# Editing a nanobody against a chromo domain-containing protein

The target is a chromo domain-containing protein from Herpotrichiellaceae.

Target sequence: MKQKTMQQIIPSNFIDKHKLEDFLSTTNDPSSFKVTRKLDKYHIQYFIVNGKPPRELSWEDVAMLKR

Starting nanobody, numbered sequentially along its chain: QGQLVESGGGLVQPGGSLRLSCADAGDFSISNTHAWYRQAPGKERELVARIYGDIFFAYADFVKGRFTISRDNAKSTLYLQMNSLKPEDTAMYYCARARGGGYGDSDYLYWGQGTRVTVSA

Folding the sequences together gives this model.
């Protein structure tokens, strides 16, 4: 069972979508997040999957992805 | 420290709008995270929205696009624009500040006294 929990919105500048999704997959089940690009931002929808809450990005994670 | 003062709460009909304000006289740096939390009677305090600087946002799912967090650096003021209000939004709303990313509830060490929002016909 898959339940929406929260959404994060981050700038898309200097962040490759594929790299972002790969990073999210290192700490989350791939079915627990969905990344959508809208204009100059990524919208990350998180889901609780099988009772496991997702691990959201920290600002430090975002900073590392820009490199 | 912790000189966070909320205002803008009140009584509003379902479908109505309110804009909450939070003046932060202590430390309104873009290197901090500011957030709105809410607590209804008998319920746990829950995150509504947070903003790190002016570029990193998070919203609880129950917001569903109805609320927008923002900041005015010149006025050292955090805002929550609340649209399409529902009775279940009735709660005390708190402004909070954390150093750094603020991604856990326990990271918020500075809290205002709250402003009450009541959504009732």
């Amino acid at each position: 069972m898959k339940q929406k929990t929260m959404q994060q919105i981050i700038p898309s500048n200097f962040i490759d979508k594929h790299k972002l999704e790969d990073f999210l997959s290192t700490t989350n089940d791939p079915s627990s997040f969905k990344v959508t690009r809208k204009l100059d931002k990524y919208h990350i929808q998180y889901f609780i999957v099988n009772g496991k809450p997702p691990r959201e990005l920290s600002w430090e994670d975002v900073a590392m992805l820009k490199r | 420290q912790g000189q966070l003062v909320e205002s803008g709460g009140g009584l509003v009909q379902p479908g109505g709008s309110l804009r909450l304000s939070c003046a932060d006289a202590g430390d309104f740096s873009i290197s901090n995270t500011h957030a709105w939390y809410r607590q209804a009677p008998g319920k746990e305090r829950e995150l509504v929205a947070r903003i790190y600087g002016d570029i990193f946002f998070a919203y609880a799912d129950f917001v569903k696009g109805r609320f927008t967090i923002s900041r005015d650096n010149a006025k050292s003021t955090l805002y929550l624009q609340m649209n399409s209000l529902k009775p279940e939004d009735t709660a005390m709303y708190y402004c909070a500040r954390a150093r750094g990313g603020g991604y856990g509830d326990s990271d918020y060490l500075y809290w205002g006294q709250g402003t009450r929002v009541t959504v009732s016909a």

Every structure here, and every gain, loss or lack of change in binding, is a computational estimate rather than a measurement.

## Step 1: Y52L

Each edit is compared with the reference, the best design so far, which begins as the starting nanobody. Its Tyr52, in CDR2, rests against the target's Trp59. What happens when leucine replaces the ring?

Prediction: Binding is expected to stay about the same, and the edit is not kept. Leu52 also meets Trp59, which suggests that this contact needs a nonpolar surface but not necessarily an aromatic one. The binder's Phe56 loses its contact with the target's Gln8.

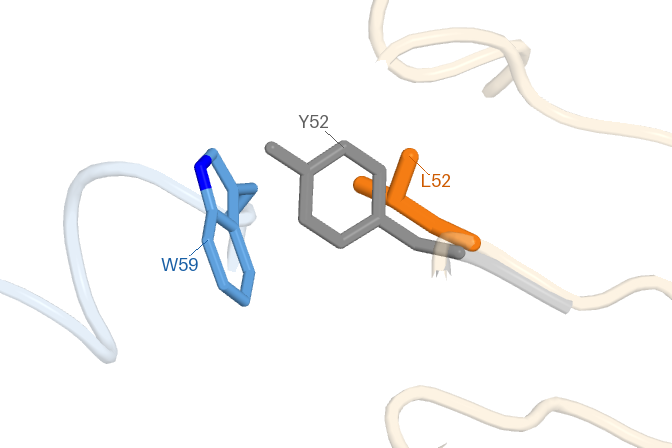
Y52L beside the target's Trp59, with the old side chain in gray, the new one in orange and target residues in blue. The close-ups each come from a single predicted structure, whose polar contacts are dashed; the text follows the consensus of the predictions, so the two can differ.

## Step 2: F56S

The binder's Phe56, also in CDR2, lies against the target's Gln8, Ile10, Ser58, Trp59 and Val62. How does a small, polar serine fare there?

Prediction: The variant is predicted to bind more weakly, so Phe56 stays. The complex cannot be modelled reliably, leaving the new contacts unknown. Serine probably offers too little nonpolar surface to cover this largely hydrophobic patch.

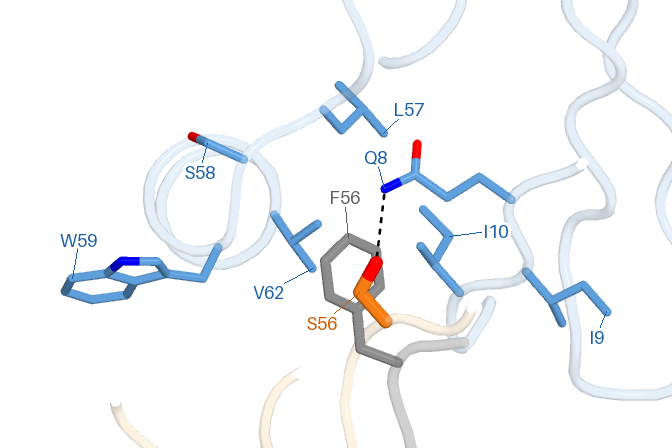
F56S among target residues including Gln8, Ile10, Trp59 and Val62.

## Step 3: Y59L

Tyr59 in CDR2 forms a backbone-to-backbone hydrogen bond with the target's Gln7 and leans on Ile9 in the same strand. What does leucine do in its place?

Prediction: Predicted binding is weaker, and the reference stands. No dependable structure emerges. Leucine has the same backbone groups for hydrogen bonding, so the loss plausibly comes from removing the broad ring that lies against the strand.

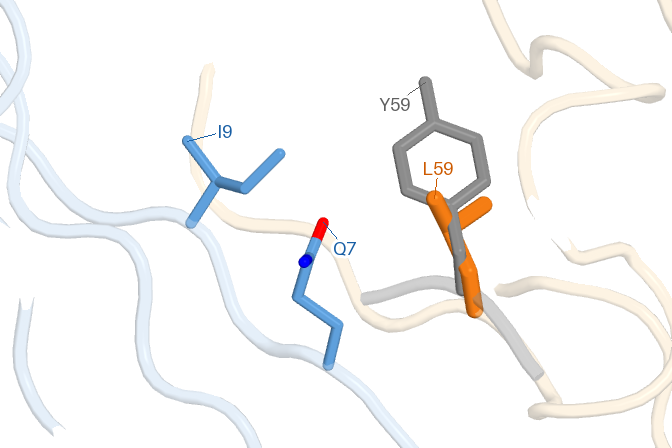
Y59L with the target's Gln7 and Ile9.

## Step 4: Y59T

The binder's Tyr59, still paired with the target's Gln7 and touching Ile9, now becomes threonine. How does this short, branched residue, common in strands, compare?

Prediction: This design is predicted to bind far more weakly and is set aside. Its placement on the target is uncertain. Together with leucine, it suggests that side-chain reach matters here, and that a liking for strands cannot make up for the missing ring.

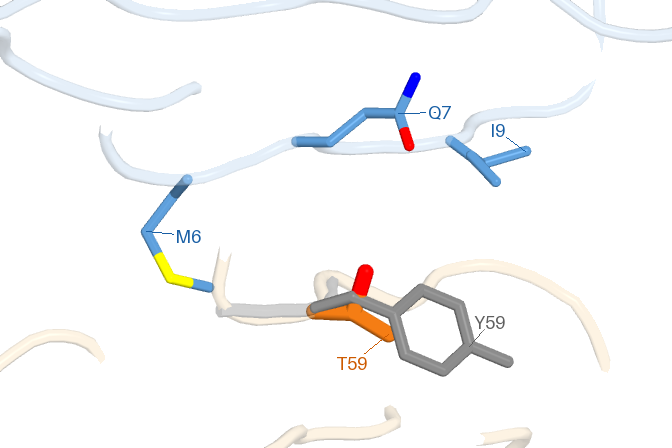
Y59T next to the target's Met6, Gln7 and Ile9.

## Step 5: A58E

Ala58 in CDR2 only grazes the target's Met6, Gln7 and Gln8. What follows when it becomes a longer, negatively charged glutamate?

Prediction: Predicted binding is much weaker, and alanine remains. There is no trustworthy model of the new contacts. Glutamate may crowd the paired strands, and its charge may be repelled by the target's nearby Glu56.

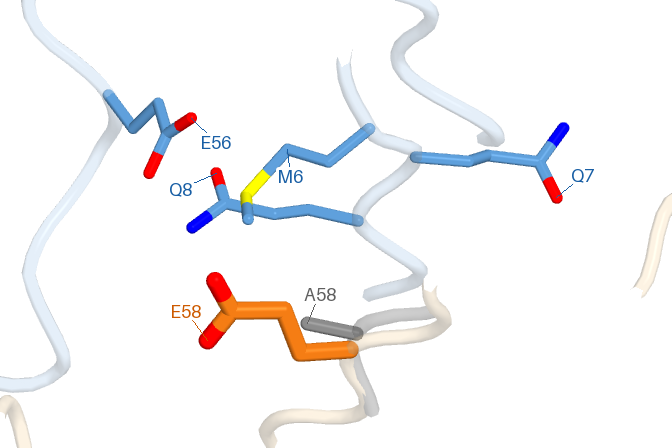
A58E with the target's Met6, Gln7, Gln8 and Glu56.

## Step 6: F56I

Return to the binder's Phe56 and its target partners Gln8, Ile10, Ser58, Trp59 and Val62. What if the ring gives way to isoleucine, which is smaller but still hydrophobic?

Prediction: Predicted binding is essentially unchanged, and the reference keeps phenylalanine. Ile56 reaches all the same partners except Ser58. Set beside serine, this suggests that hydrophobic character counts for more here than aromaticity.

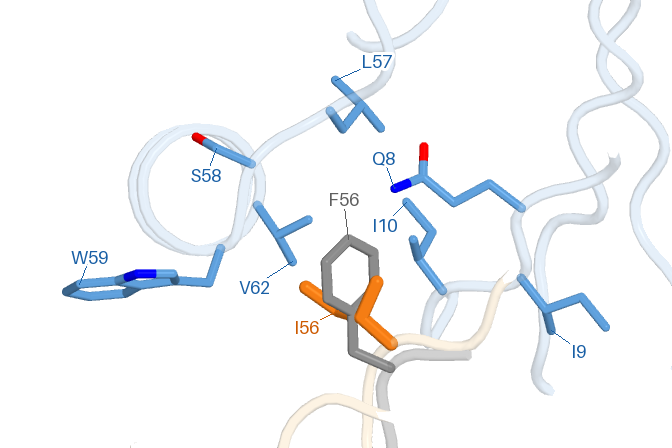
F56I amid the target's Gln8, Ile10, Ser58, Trp59 and Val62.

## Step 7: F57H

Phe57 in CDR2 holds the target's Ile9 in two ways, through a hydrogen bond between backbones and through packing. How does histidine, a smaller and more polar ring, behave here?

Prediction: The nanobody is predicted to bind far more weakly, so the edit is dropped. Its bound arrangement is unresolved. A likely explanation is that histidine's ring nitrogens give up contact with water and find no partner in the hydrocarbon side chain of Ile9.

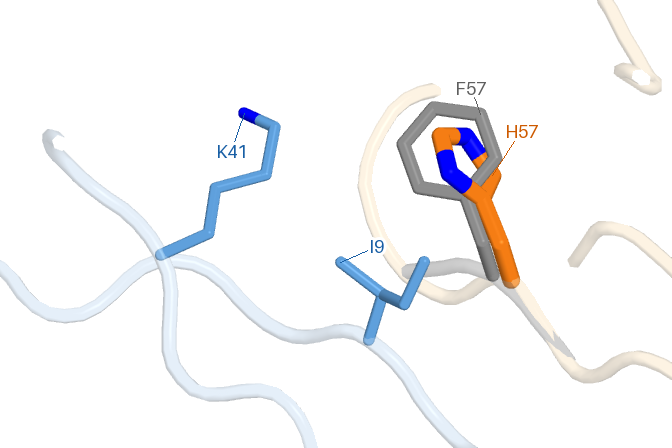
F57H near the target's Ile9 and Lys41.

## Step 8: F56N

The binder's Phe56 spans the target from Gln8 and Ile10 on the strand to Ser58 and the helical Trp59 and Val62. What is the effect of asparagine, a mid-sized amide?

Prediction: Much weaker binding is predicted, and the reference is unchanged. No reliable complex is available to inspect. Asparagine is larger than serine yet fares worse, so polarity, more than lost size alone, seems to be the trouble.

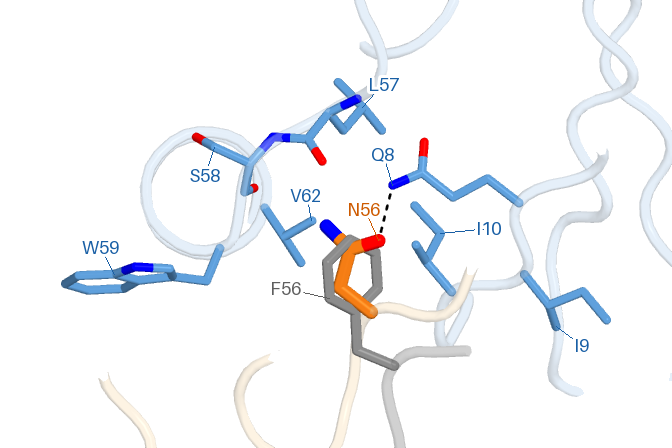
F56N with target residues including Gln8, Ile10, Trp59 and Val62.

## Step 9: R50D

Arg50 in CDR2 makes a salt bridge with Glu56 in a target loop. What happens with aspartate at this position?

Prediction: Predicted binding is far weaker, and arginine is retained. The variant cannot be placed with confidence, but the chemistry suggests a cause. Aspartate cannot form that salt bridge, and it brings a negative charge near another one.

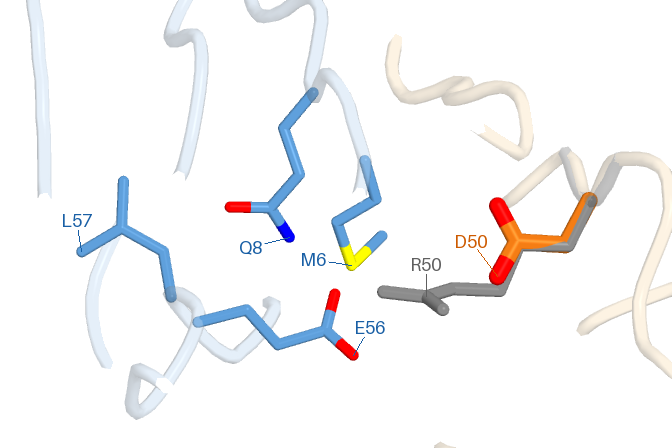
R50D, with the variant laid onto the earlier design's pose, beside the target's Met6, Gln8, Glu56 and Leu57.

## Step 10: F57L

Consider again the binder's Phe57, which lies on the target's Ile9 and pairs with its backbone. Where does a change to leucine leave the design?

Prediction: Computed binding is about level with the reference, which stays as it is. Leu57 preserves the backbone hydrogen bond but loses the packing against Ile9. That packing therefore looks dispensable, and the contrast with histidine points to a preference for a nonpolar side chain.

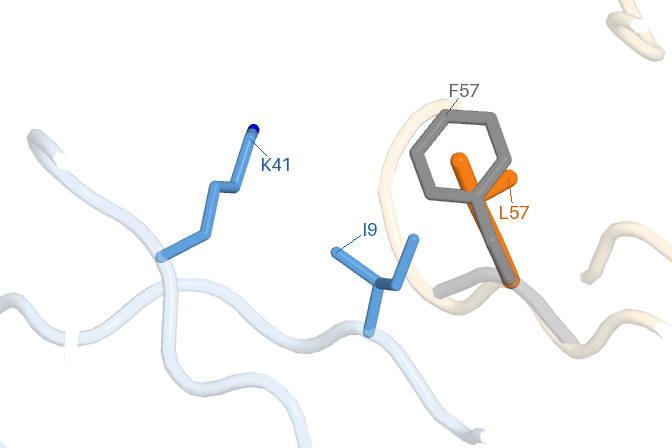
F57L alongside the target's Ile9 and Lys41.

## Step 11: Y103Q

In CDR3, Tyr103 sits against Ser58 in the target's loop. What comes of exchanging its rigid ring for a flexible glutamine?

Prediction: The variant is predicted to bind more tightly and becomes the reference. Gln103 still touches Ser58, and it adds hydrogen bonds to the target's Glu56 and the backbone of Leu57. An amide can both donate and accept hydrogen bonds, which probably suits the loop's available polar groups.

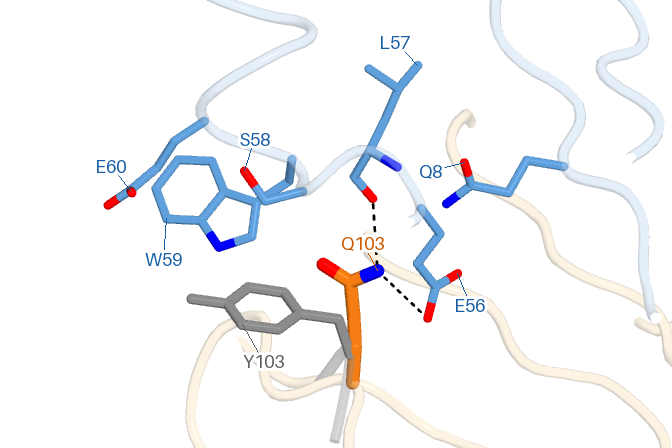
Y103Q with target residues including Glu56, Leu57 and Ser58.

## Step 12: F56L

With Y103Q in place, the binder's Phe56 still contacts the target's Gln8, Ile10, Ser58, Trp59 and Val62. How does leucine compare with the ring?

Prediction: Predicted binding is stronger, and the reference now carries F56L+Y103Q. Leu56 touches Gln8, Ser58 and Trp59 but no longer Ile10 or Val62, so the contacts alone do not explain the gain. Leucine preserves the hydrophobic character that serine and asparagine lack, and its shape may simply settle more comfortably here.

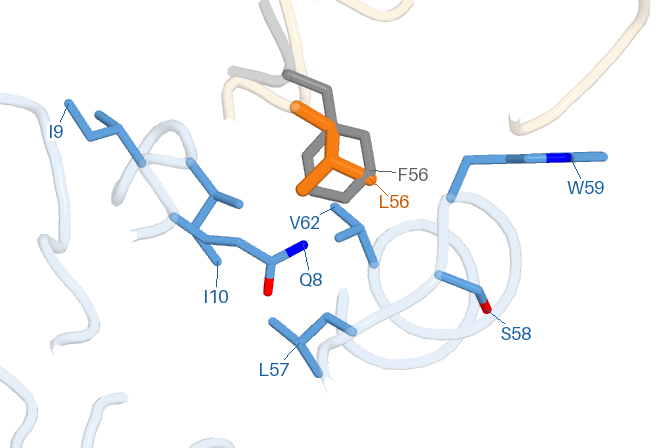
F56L among the target's Gln8, Ile10, Ser58, Trp59 and Val62.

## Step 13: A58T

In this reference, the binder's Ala58 makes only glancing contact with the target's Met6, Gln7, Gln8 and Glu56. Threonine adds a hydroxyl and a methyl group. What difference do they make?

Prediction: Tighter binding is predicted, making F56L+A58T+Y103Q the reference. Thr58 both nestles against Gln8 and hydrogen-bonds to it, while the binder's Ile55 gains a contact with the target's Val62. Threonine appears compact enough to fit beside the strand while giving Gln8 a polar partner.

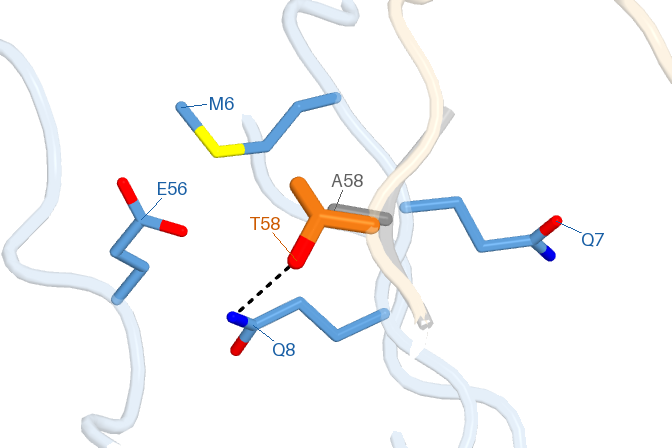
A58T beside the target's Met6, Gln7, Gln8 and Glu56.

## Step 14: T58H

The binder's Thr58 now engages the target's Gln8 through packing and a hydrogen bond. Histidine is larger and can also form hydrogen bonds. How does the exchange turn out?

Prediction: The design is predicted to bind much more weakly, so threonine stays. His58 leaves Gln8, touching the target's Met6 and hydrogen-bonding to Glu56 instead. Other contacts disappear: binder Ile55 with target Val62, binder Leu56 with target Gln8, and the packing of binder Gln103 against target Glu56. The bulky ring seems to unsettle its surroundings at a cost its own contacts do not repay.

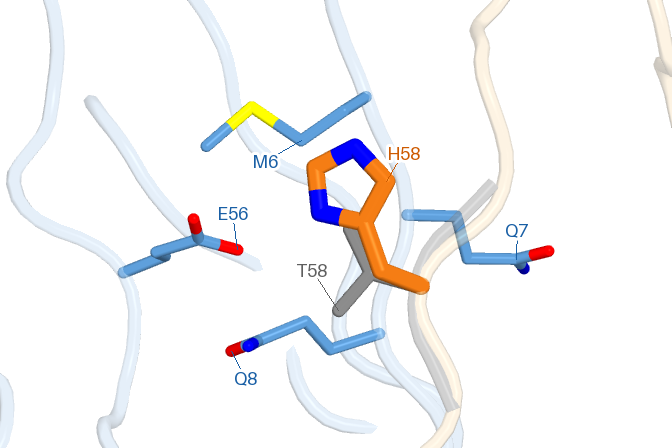
T58H with the target's Met6, Gln7, Gln8 and Glu56.

## Step 15: T58V

Valine has nearly the shape of the binder's Thr58, which touches and hydrogen-bonds to the target's Gln8. What happens when a methyl group takes the place of the hydroxyl?

Prediction: Predicted binding is weaker, and the edit is discarded. Val58 lies against the target's Met6 and Gln8 without the hydrogen bond. The binder's Ile55 shifts from the target's Val62 to Pro11, and the binder's Gln103 loses contact with the target's Ser58. Because the shapes are so similar, the hydroxyl is the likely source of threonine's advantage.

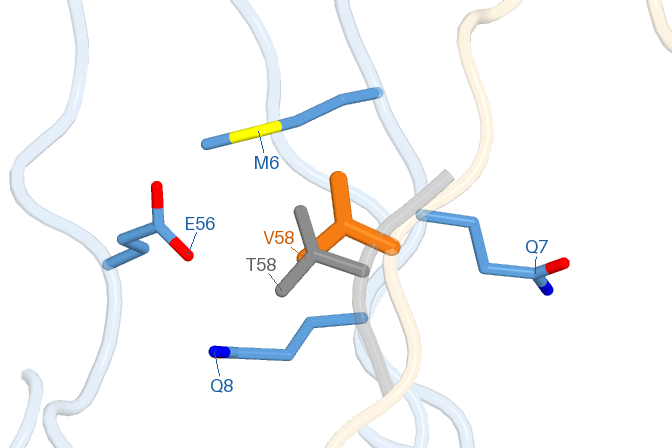
T58V near the target's Met6, Gln7, Gln8 and Glu56.

## Step 16: Q103I

In the current reference, Gln103 of CDR3 rests against the target's Glu56 and Ser58 and hydrogen-bonds to the backbone of Leu57. How does hydrophobic isoleucine fare on this loop?

Prediction: The variant is predicted to bind more weakly, and glutamine is kept. Ile103 touches only Glu56, and its side chain cannot form the hydrogen bond. Since tyrosine also trails glutamine, the loop seems to prefer a flexible polar group that can reach its backbone.

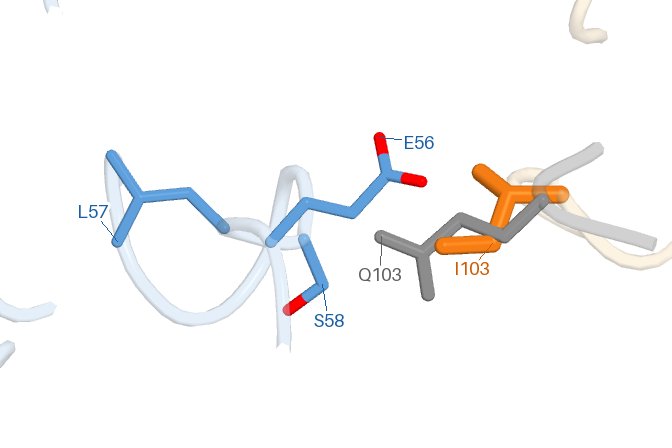
Q103I with the target's Glu56, Leu57 and Ser58.

## What this target wants from a binder

The best design overall carries F56L+A58T+Y103Q and is predicted to bind far more tightly than the starting nanobody, with a confidently modelled interface.

Final sequence: QGQLVESGGGLVQPGGSLRLSCADAGDFSISNTHAWYRQAPGKERELVARIYGDILFTYADFVKGRFTISRDNAKSTLYLQMNSLKPEDTAMYYCARARGGGQGDSDYLYWGQGTRVTVSA

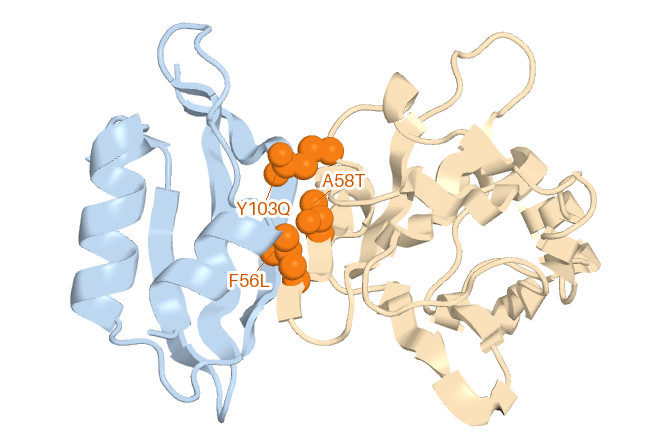
The whole final complex, with the target in pale blue, the binder in pale orange and the side chains changed by F56L+A58T+Y103Q as orange spheres.

The predictions favor a binder that pairs its backbone with the target's strand: Phe57 with the target's Ile9, Tyr59 with Gln7, and the framework residue Asp61 with Thr5. Side chains along this pairing still matter. Binder position 57 does best with nonpolar phenylalanine or leucine, and position 59 prefers tyrosine to the smaller residues tried. Between them, position 58 favors a compact threonine whose hydroxyl can reach the target's Gln8.

Around the target's Trp59, the predictions favor hydrophobic side chains, with leucine the best tried at binder position 56 and either tyrosine or leucine serving at 52. The binder's Ile55 touches the target's Val62 nearby, though, like Asp61, it is never edited. The target's loop from Glu56 to Ser58 calls for polar partners: a positively charged Arg50 for the salt bridge and Gln103 for the hydrogen bond to its backbone.

The binder changes to avoid, because predicted binding weakens, are a negative charge at 50, small polar residues at 56, histidine at 57, glutamate or histidine at 58, and shorter side chains at 59. Trading the hydrogen-bonding groups of Thr58 or Gln103 for hydrocarbon is disfavored too.